A minibinder for a glycine cleavage regulatory protein

The target was a regulatory protein for the glycine cleavage pathway from Gammaproteobacteria, or possibly one domain of it: MLTMSMSRFFYGRGNWPGLRVEKLYAEYLLPVCSPLLLTGEKPLKTPEDLAKHTLLHDASRRDWQAYTRQLGLNHINVQQGPIFSHSAMVLQAAIHGQGIALANNVMAQSEIEAGRLVCPFNDVLVSKNAFYLVCP

The starting binder had 94 residues: MKFRLGFDLEKIKNEKNLKKIVKAMKKYIKEQKKELKRYKGIKLKADLKKKRVIIDGVKNLLAIFQLMYMTILYVDMYGENINPSDDVGFDIKN

Modelled complex:
């Protein structure tokens, strides 16, 4: 049984020298968009439909590049779409229907539950980051 | 069971930026309360002199992780340092 009194939680890759770490919650990135993108002239139904929509990038184009490569969708142009400097901006852009983003599962779950975002595909990108309990 | 989260923001030297971080944290909680039961009863108190934020009444592990993650993102957005996850101390009591 773990006591949480005065314990420390860290978010990162698990590389904290001299500390004992226990992974509590894995991070993965899932595609999210406004429900409005599921319908209309260019409904977003399968990963192939990414070619028809704006990709929203968090800090760099690397996540979308990895995602499309993982799915064998090398024809999707990952060089298009805005790059946001902060994850909160990416999430807001997706909520407002500006495109599709790869979002951290922790944050995406709340927005999906609230109905502000949907996850149109089942495929995810496993992150090197996670939430850890850190003990001296 | 209820948890109290403590966020240590002593590394945020600019008080204007500290106020922006606290304001963003308050706004996040307010918005989540509108839609999500797990945020019901959560209260935030900030001590700007001590540069510490207490979030009390948290009953759900996902909410804990969400509050930690969003705090790191706001420190990244408004903070002055390059390692936001290292710039925020966390503690938890129940």
């Amino acid at each position: 049984m773990l006591t949480m009194s005065m314990s420390r939680f860290f978010y990162g890759r698990g590389n904290w020298p001299g500390l004992r770490v226990e992974k509590l919650y894995a991070e993965y990135l899932l595609p999210v968009c406004s429900p409005l993108l599921l319908t209309g002239e260019k409904p977003l139904k399968t990963p192939e439909d990414l070619a028809k929509h704006t990709l929203l990038h968090d800090a760099s184009r690397r996540d979308w590049q990895a995602y499309t490569r993982q799915l064998g969708l090398n024809h999707i142009n990952v060089q298009q779409g805005p790059i946001f400097s902060h994850s909160a901006m990416v999430l807001q852009a997706a909520i407002h229907g500006q495109g599709i983003a790869l979002a951290n599962n922790v944050m995406a779950q709340s927005e999906i539950e609230a109905g502000r975002l949907v996850c149109p595909f089942n495929d995810v990108l496993v992150s090197k980051n996670a939430f850890y309990l850190v003990c001296p | 069971m209820k948890f109290r989260l403590g966020f240590d923001l002593e590394k945020i030297k600019n008080e204007k930026n500290l106020k922006k971080i606290v304001k963003a944290m308050k706004k996040y909680i307010k918005e989540q309360k509108k839609e999500l039961k797990r945020y019901k009863g959560i209260k935030l108190k900030a001590d700007l002199k001590k540069k510490r934020v207490i979030i009390d009444g948290v009953k759900n592990l996902l909410a804990i992780f969400q509050l930690m993650y969003m705090t790191i993102l706001y420190v990244d957005m408004y903070g002055e340092n390059i390692n936001p996850s290292d710039d925020v101390g966390f503690d938890i009591k129940n």

The site spanned target strands bearing R8, F9, F10, Y11, L24, Y25 and F131, a loop bearing H86, and a helical stretch including V106, M107, S110 and E113. The binder laid its second helix across this surface, flanked by its first helix, a loop and a terminal strand. All structures and binding effects described here were predicted by computer, not measured. Each mutant was built from and compared with the best design so far, called the reference.

The first mutant combined L to V at position 36 with Y to L at position 69. L36 had rested on target S110, and Y69 on target Y11, N104, M107 and F131. The predicted association was about as strong as in the reference, which was retained. V36 only grazed the target, while L69 met target Y11, V106 and M107. Binder L73 also reached target M107, perhaps compensating for the lost ring.

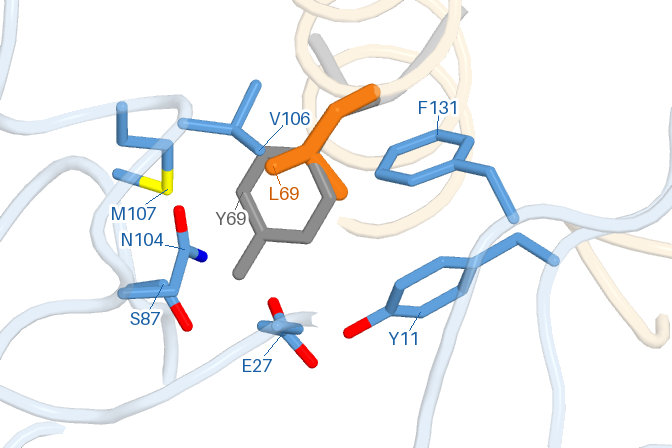
Y to L at position 69 with target Y11, N104, V106, M107 and F131, showing the old side chain in gray, the new in orange and target residues in blue. Each close-up shows one of several predicted models, with close polar atoms joined by dashes; the discussion ignores those that don't recur across predictions.

The next replacements were R to N at position 38, I to F at position 72 and F to D at position 90. R38 had formed a hydrogen bond to target S110 and a salt bridge with target E113, while I72 and F90 had touched target Y11 and F9, respectively. In predicted binding, the mutant underperformed the reference. It could not be placed reliably. Putting a carboxylate against a nonpolar ring may have been costly, but no replacement was isolated.

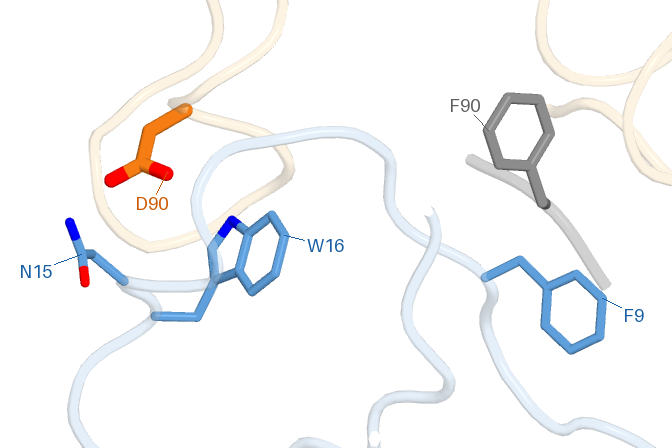
F to D at position 90, laid onto the earlier pose, with target F9, N15 and W16.

R to Y at position 38 then altered the partner of target S110 and E113 on its own. The binder was expected to bind far more tightly, and this mutant became the reference. Y38 merely brushed those residues. Binder Y69 gained a hydrogen bond to target N104, and binder F65 lost contact with target F9. These changes did not readily explain so large a gain.

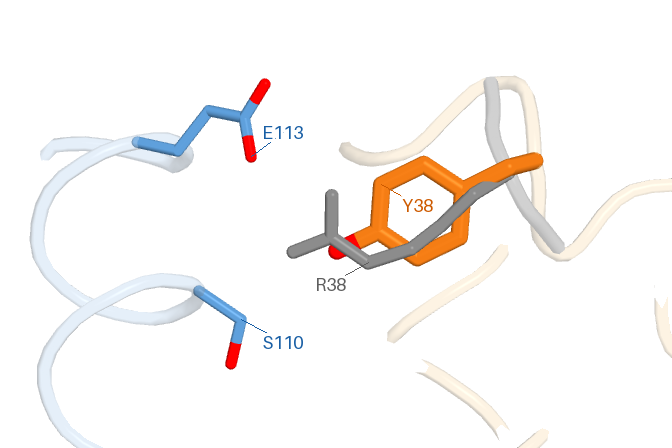
R to Y at position 38, with target S110 and E113.

L to T at position 73 was paired with V to W at position 88. L73 had lain against target S87, and V88 had skimmed target F9 and F10. So edited, the binder was predicted to bind less strongly. T73 met target A88 and W88 met target Y11, but binder F90 left target F9. The added contacts apparently did not repay the rearrangement.

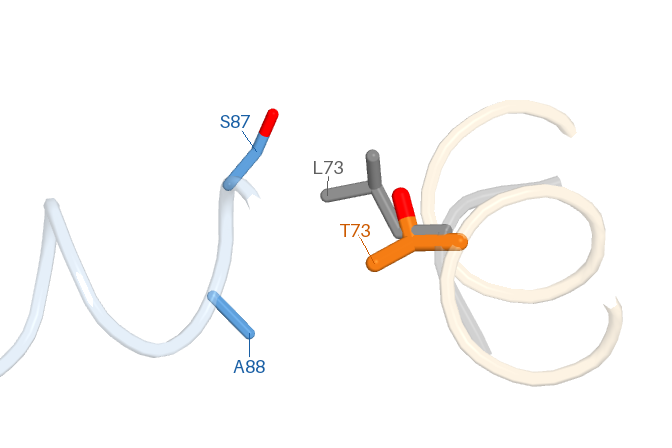
L to T at position 73, with target S87 and A88.

Another mutant joined Y to R at position 38, where tyrosine had grazed target S110 and E113, with L to T at position 73, beside target S87. The pair was a predicted loss for binding. R38 recovered its hydrogen bond and salt bridge, while T73 scarcely reached target H86. Restoring the polar bonds was evidently not enough here.

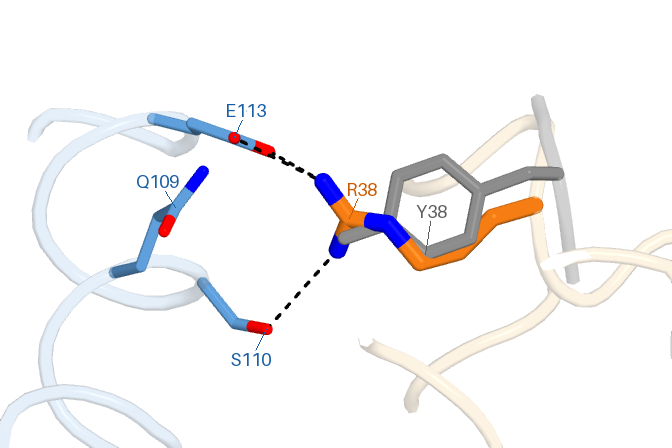
Y to R at position 38, with target Q109, S110 and E113.

L to D at position 36 came next, with V to W at position 88. L36 now lay against target E113, and V88 was at the fringe of target F9 and F10. The modelled association was far weaker than in the reference. D36 held no stable contact, W88 only skimmed target F9, F10 and Y11, and binder Y69 lost its hydrogen bond to target N104. An unpartnered acid near target E113 may have been repelled.

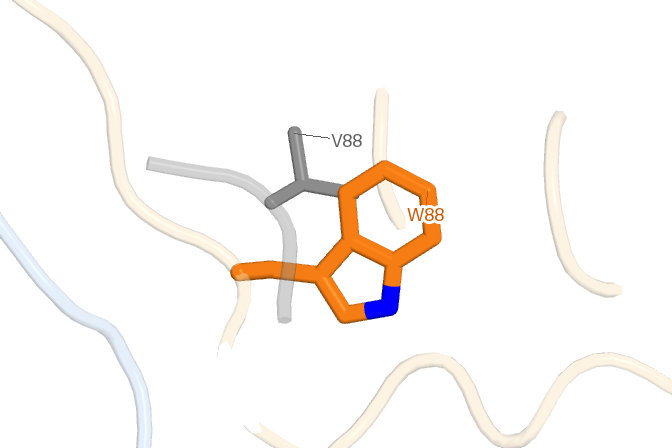
V to W at position 88, with no target residue close enough to be drawn.

L to T at position 73, the contact with target S87, was then made alone. This mutant fell far short of the reference in predicted binding, and its placement was uncertain. Threonine is shorter than leucine and less favorable in helices, which this version of the binder seemingly tolerated poorly.

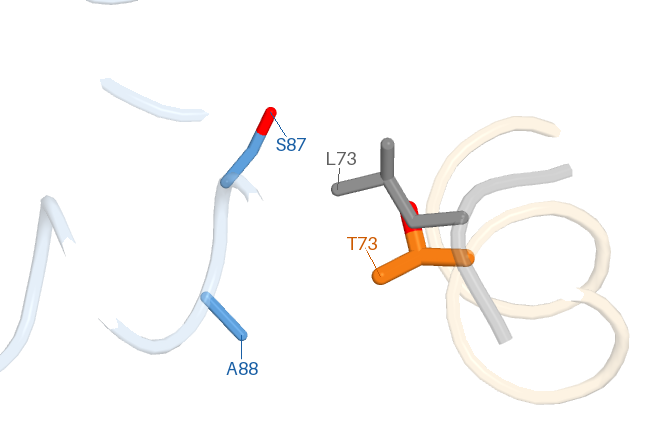
L to T at position 73, with target S87 and A88.

M to Y at position 77 changed a residue that had leaned on target H86. The binder was expected to bind much less tightly. No dependable arrangement emerged, possibly because a rigid ring could not follow the target loop as flexible methionine had.

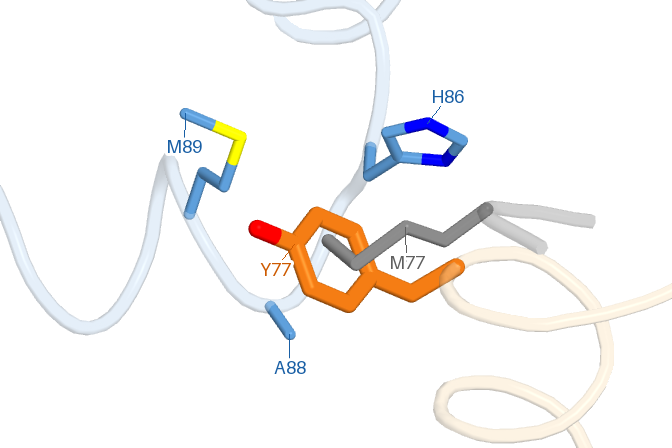
M to Y at position 77, with target H86, A88 and M89.

The following mutant carried E to I at position 35, Q to E at position 66 and L to M at position 73. E35 had touched target A114, and L73 target S87. Q66 had lain against target V106 and M107, hydrogen bonding to the V106 backbone and to target S110. Thus altered, the binder was predicted to bind far less strongly, and its position was unresolved. Glutamate lacks glutamine's hydrogen bond donor, a plausible cause, although the other replacements may have contributed.

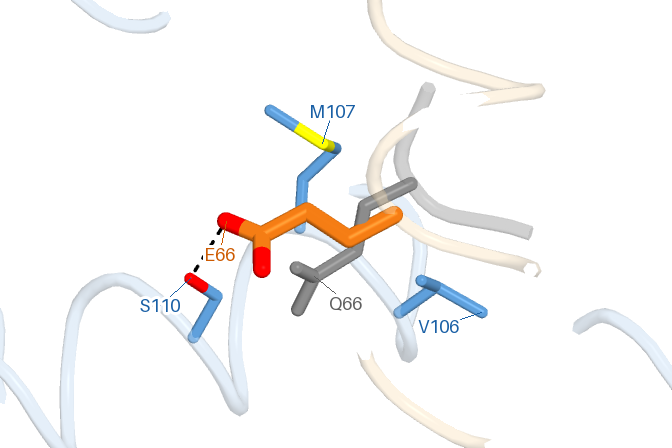
Q to E at position 66, with target V106, M107 and S110.

Q to Y at position 32 accompanied M to G at position 70 and I to M at position 92. Q32 had grazed target S110, E111 and R116, M70 had covered target M107, and I92 had met target F9. The combination was a large predicted loss, with no trustworthy complex. Glycine removes a side chain and loosens helices, making it a suspect, though an unproven one.

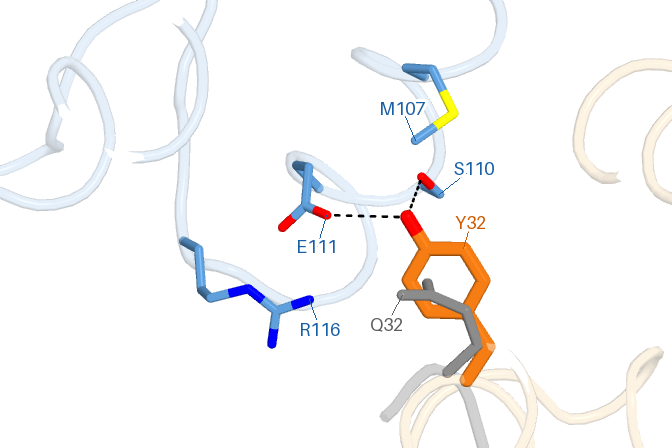
Q to Y at position 32, with target M107, S110, E111 and R116.

E to W at position 35, F to Q at position 65 and L to H at position 73 were made together. E35 and L73 had adjoined target A114 and S87, respectively, while F65 had nestled among target L24, Y25, V106 and F131. The computed association was far weaker than in the reference, and no pose was convincing. A polar amide probably suited that hydrophobic pocket poorly, but its effect was not separated from the others.

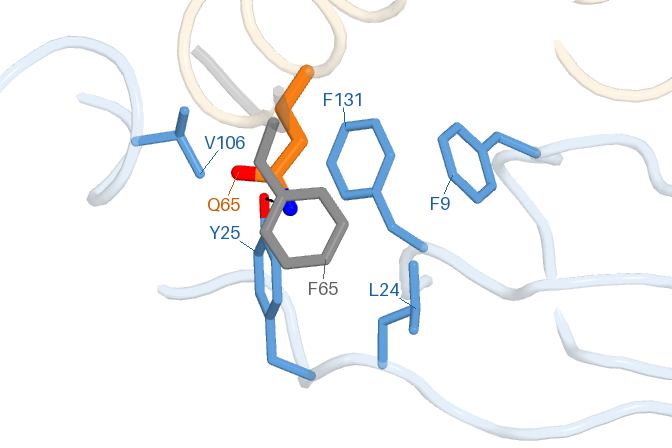
F to Q at position 65, with target F9, L24, Y25, V106 and F131.

L to D at position 36, beside target E113, was next made singly. The mutant's predicted binding greatly underperformed the reference, and it could not be positioned with confidence. This again suggested repulsion between neighboring acids while position 38 held an uncharged tyrosine.

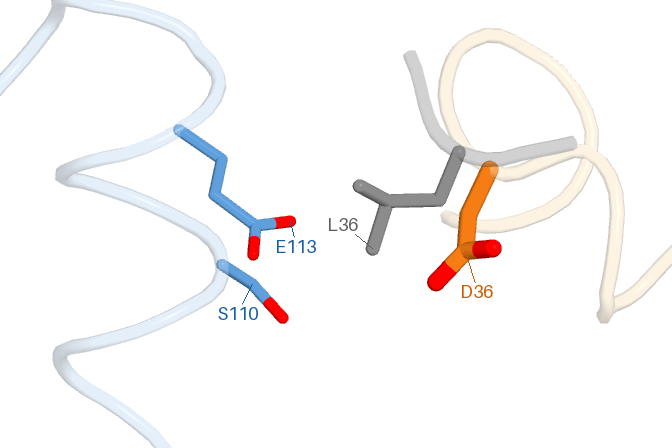
L to D at position 36, with target S110 and E113.

I to Y at position 92 enlarged a residue that had rested on target F9. The binder was expected to bind less tightly. Y92 kept that contact and added target L133, so the contacts did not explain the decline.

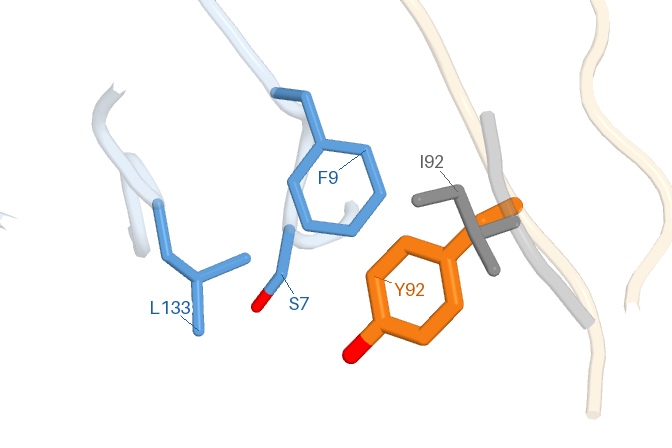
I to Y at position 92, with target S7, F9 and L133.

A further mutant combined L to D at position 36, Y to R at position 38 and V to W at position 88. L36 had touched target E113, Y38 had grazed target S110 and E113, and V88 had skimmed target F9 and F10. With these replacements the binder was predicted to bind more strongly, and all were carried into a new reference. R38 formed a salt bridge with target E113, and W88 made a backbone hydrogen bond with target Y11. Binder F3, L5 and L61 gathered on target F9 as binder F90 withdrew. Only R38 distinguished this mutant from the earlier one bearing D36 and W88, so its positive charge plausibly made the nearby aspartate tolerable.

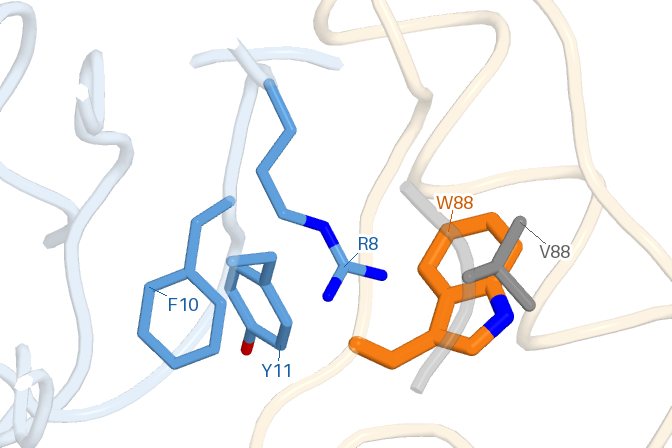
V to W at position 88, with target R8, F10 and Y11.

L to T at position 73 was then coupled with D to Y at position 87. L73 had contacted target H86 and S87, and binder D87 had touched target F10. The pair was a predicted gain for binding and became the reference. T73 kept target H86, while Y87 had no lasting target contact. Binder L62 gained target Y25, and binder W88 settled against target Y11 as binder M68 left it. The benefit may have been indirect and could not be assigned to either replacement.

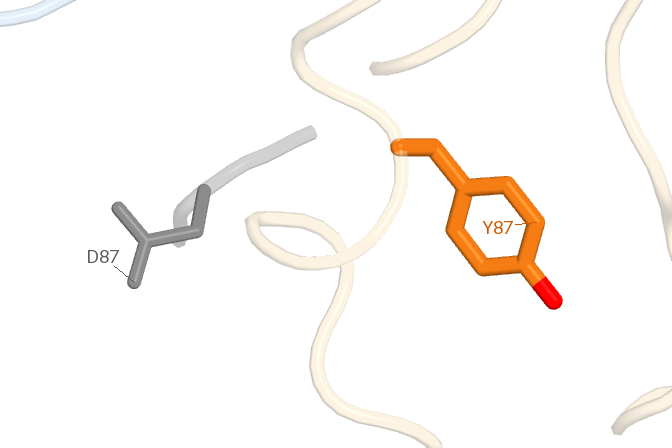
D to Y at position 87, with the old binder laid onto the new pose and no target residue close enough to be drawn.

M to L at position 70 and T to V at position 73 changed the partners of target M107 and H86, respectively. The predicted association was far weaker than in the reference. L70 still met target M107, but V73 only grazed target S87. Binder F90 lost a backbone hydrogen bond with target F9, and binder L5 and L62 lost contacts, suggesting that these modest changes had shifted the whole interface.

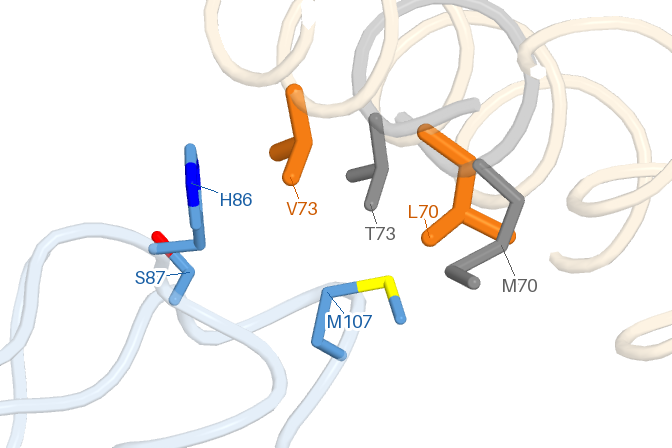
M to L at position 70 and T to V at position 73, with target H86, S87 and M107.

D to I at position 76 was combined with D to N at position 91. D76 had hydrogen bonded to target H86, and D91 had touched target M6 and formed a salt bridge with target R8. In predicted binding, the mutant trailed the reference by a wide margin. I76 made no steady contact, and N91 held target R8 by a neutral hydrogen bond. Either lost carboxylate could have been responsible.

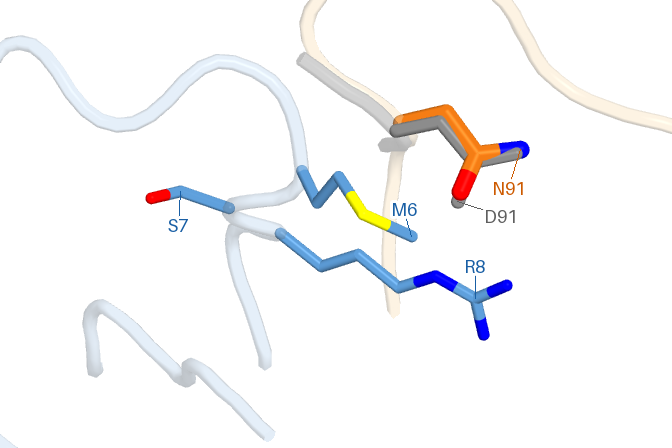
D to N at position 91, with target M6, S7 and R8.

L to M at position 62 was joined by I to M at position 64. L62 had lain against target Y25, V106 and Q109, and I64 against target F9. The binder was expected to bind far less tightly. The methionines kept those contacts except target Q109, but binder L5 and L61 left target F9, and binder F65 left target L24. Branched side chains may have braced this cluster better than flexible ones.

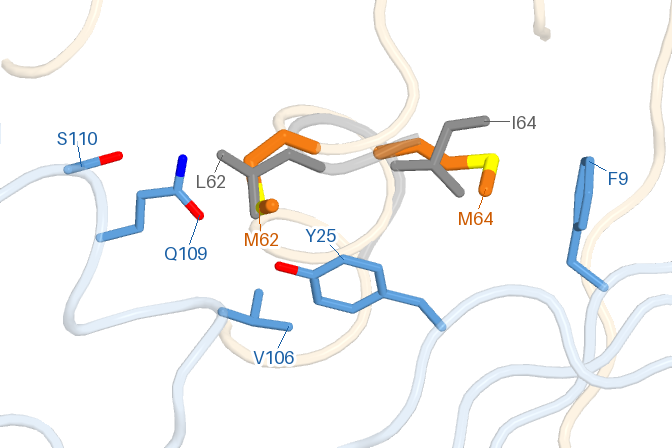
L to M at position 62 and I to M at position 64, with target F9, Y25, V106, Q109 and S110.

The best design overall carried D36, T73, Y87 and W88, with its original R38 restored. Its interface was modelled with confidence, and it was predicted to bind far better than the starting binder: MKFRLGFDLEKIKNEKNLKKIVKAMKKYIKEQKKEDKRYKGIKLKADLKKKRVIIDGVKNLLAIFQLMYMTITYVDMYGENINPSDYWGFDIKN

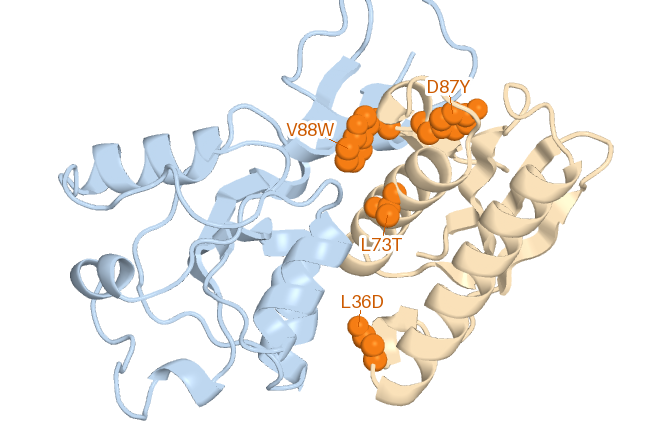
The whole final complex, with the target in pale blue, the binder in pale orange and side chains differing from the start as orange spheres.

The predictions favored a hydrophobic center. Binder F3, L5, L61, I64, F65, M68 and I92 surrounded target F9, while binder L62, F65, Y69 and M70 covered the patch formed by target Y25, V106, M107 and F131. Binder F90 and I92 paired their backbones with target F9 and S7, and binder W88 lay against target Y11. Around this center, the favored design had complementary polar groups: an amide at position 66 for target V106 and S110, carboxylates at 76 and 91 for target H86 and R8, and arginine at 38 for target E113.

The predictions disfavored tyrosine at 77 or 92, and an acid at 36 without arginine at 38. Mutants with polar residues at 65 or 90, glycine at 70, or methionines at 62 and 64 also fared poorly, though only combinations were examined. Positions 36, 38 and 73 depended on context, so the predictions favored judging them together with the rest of the interface.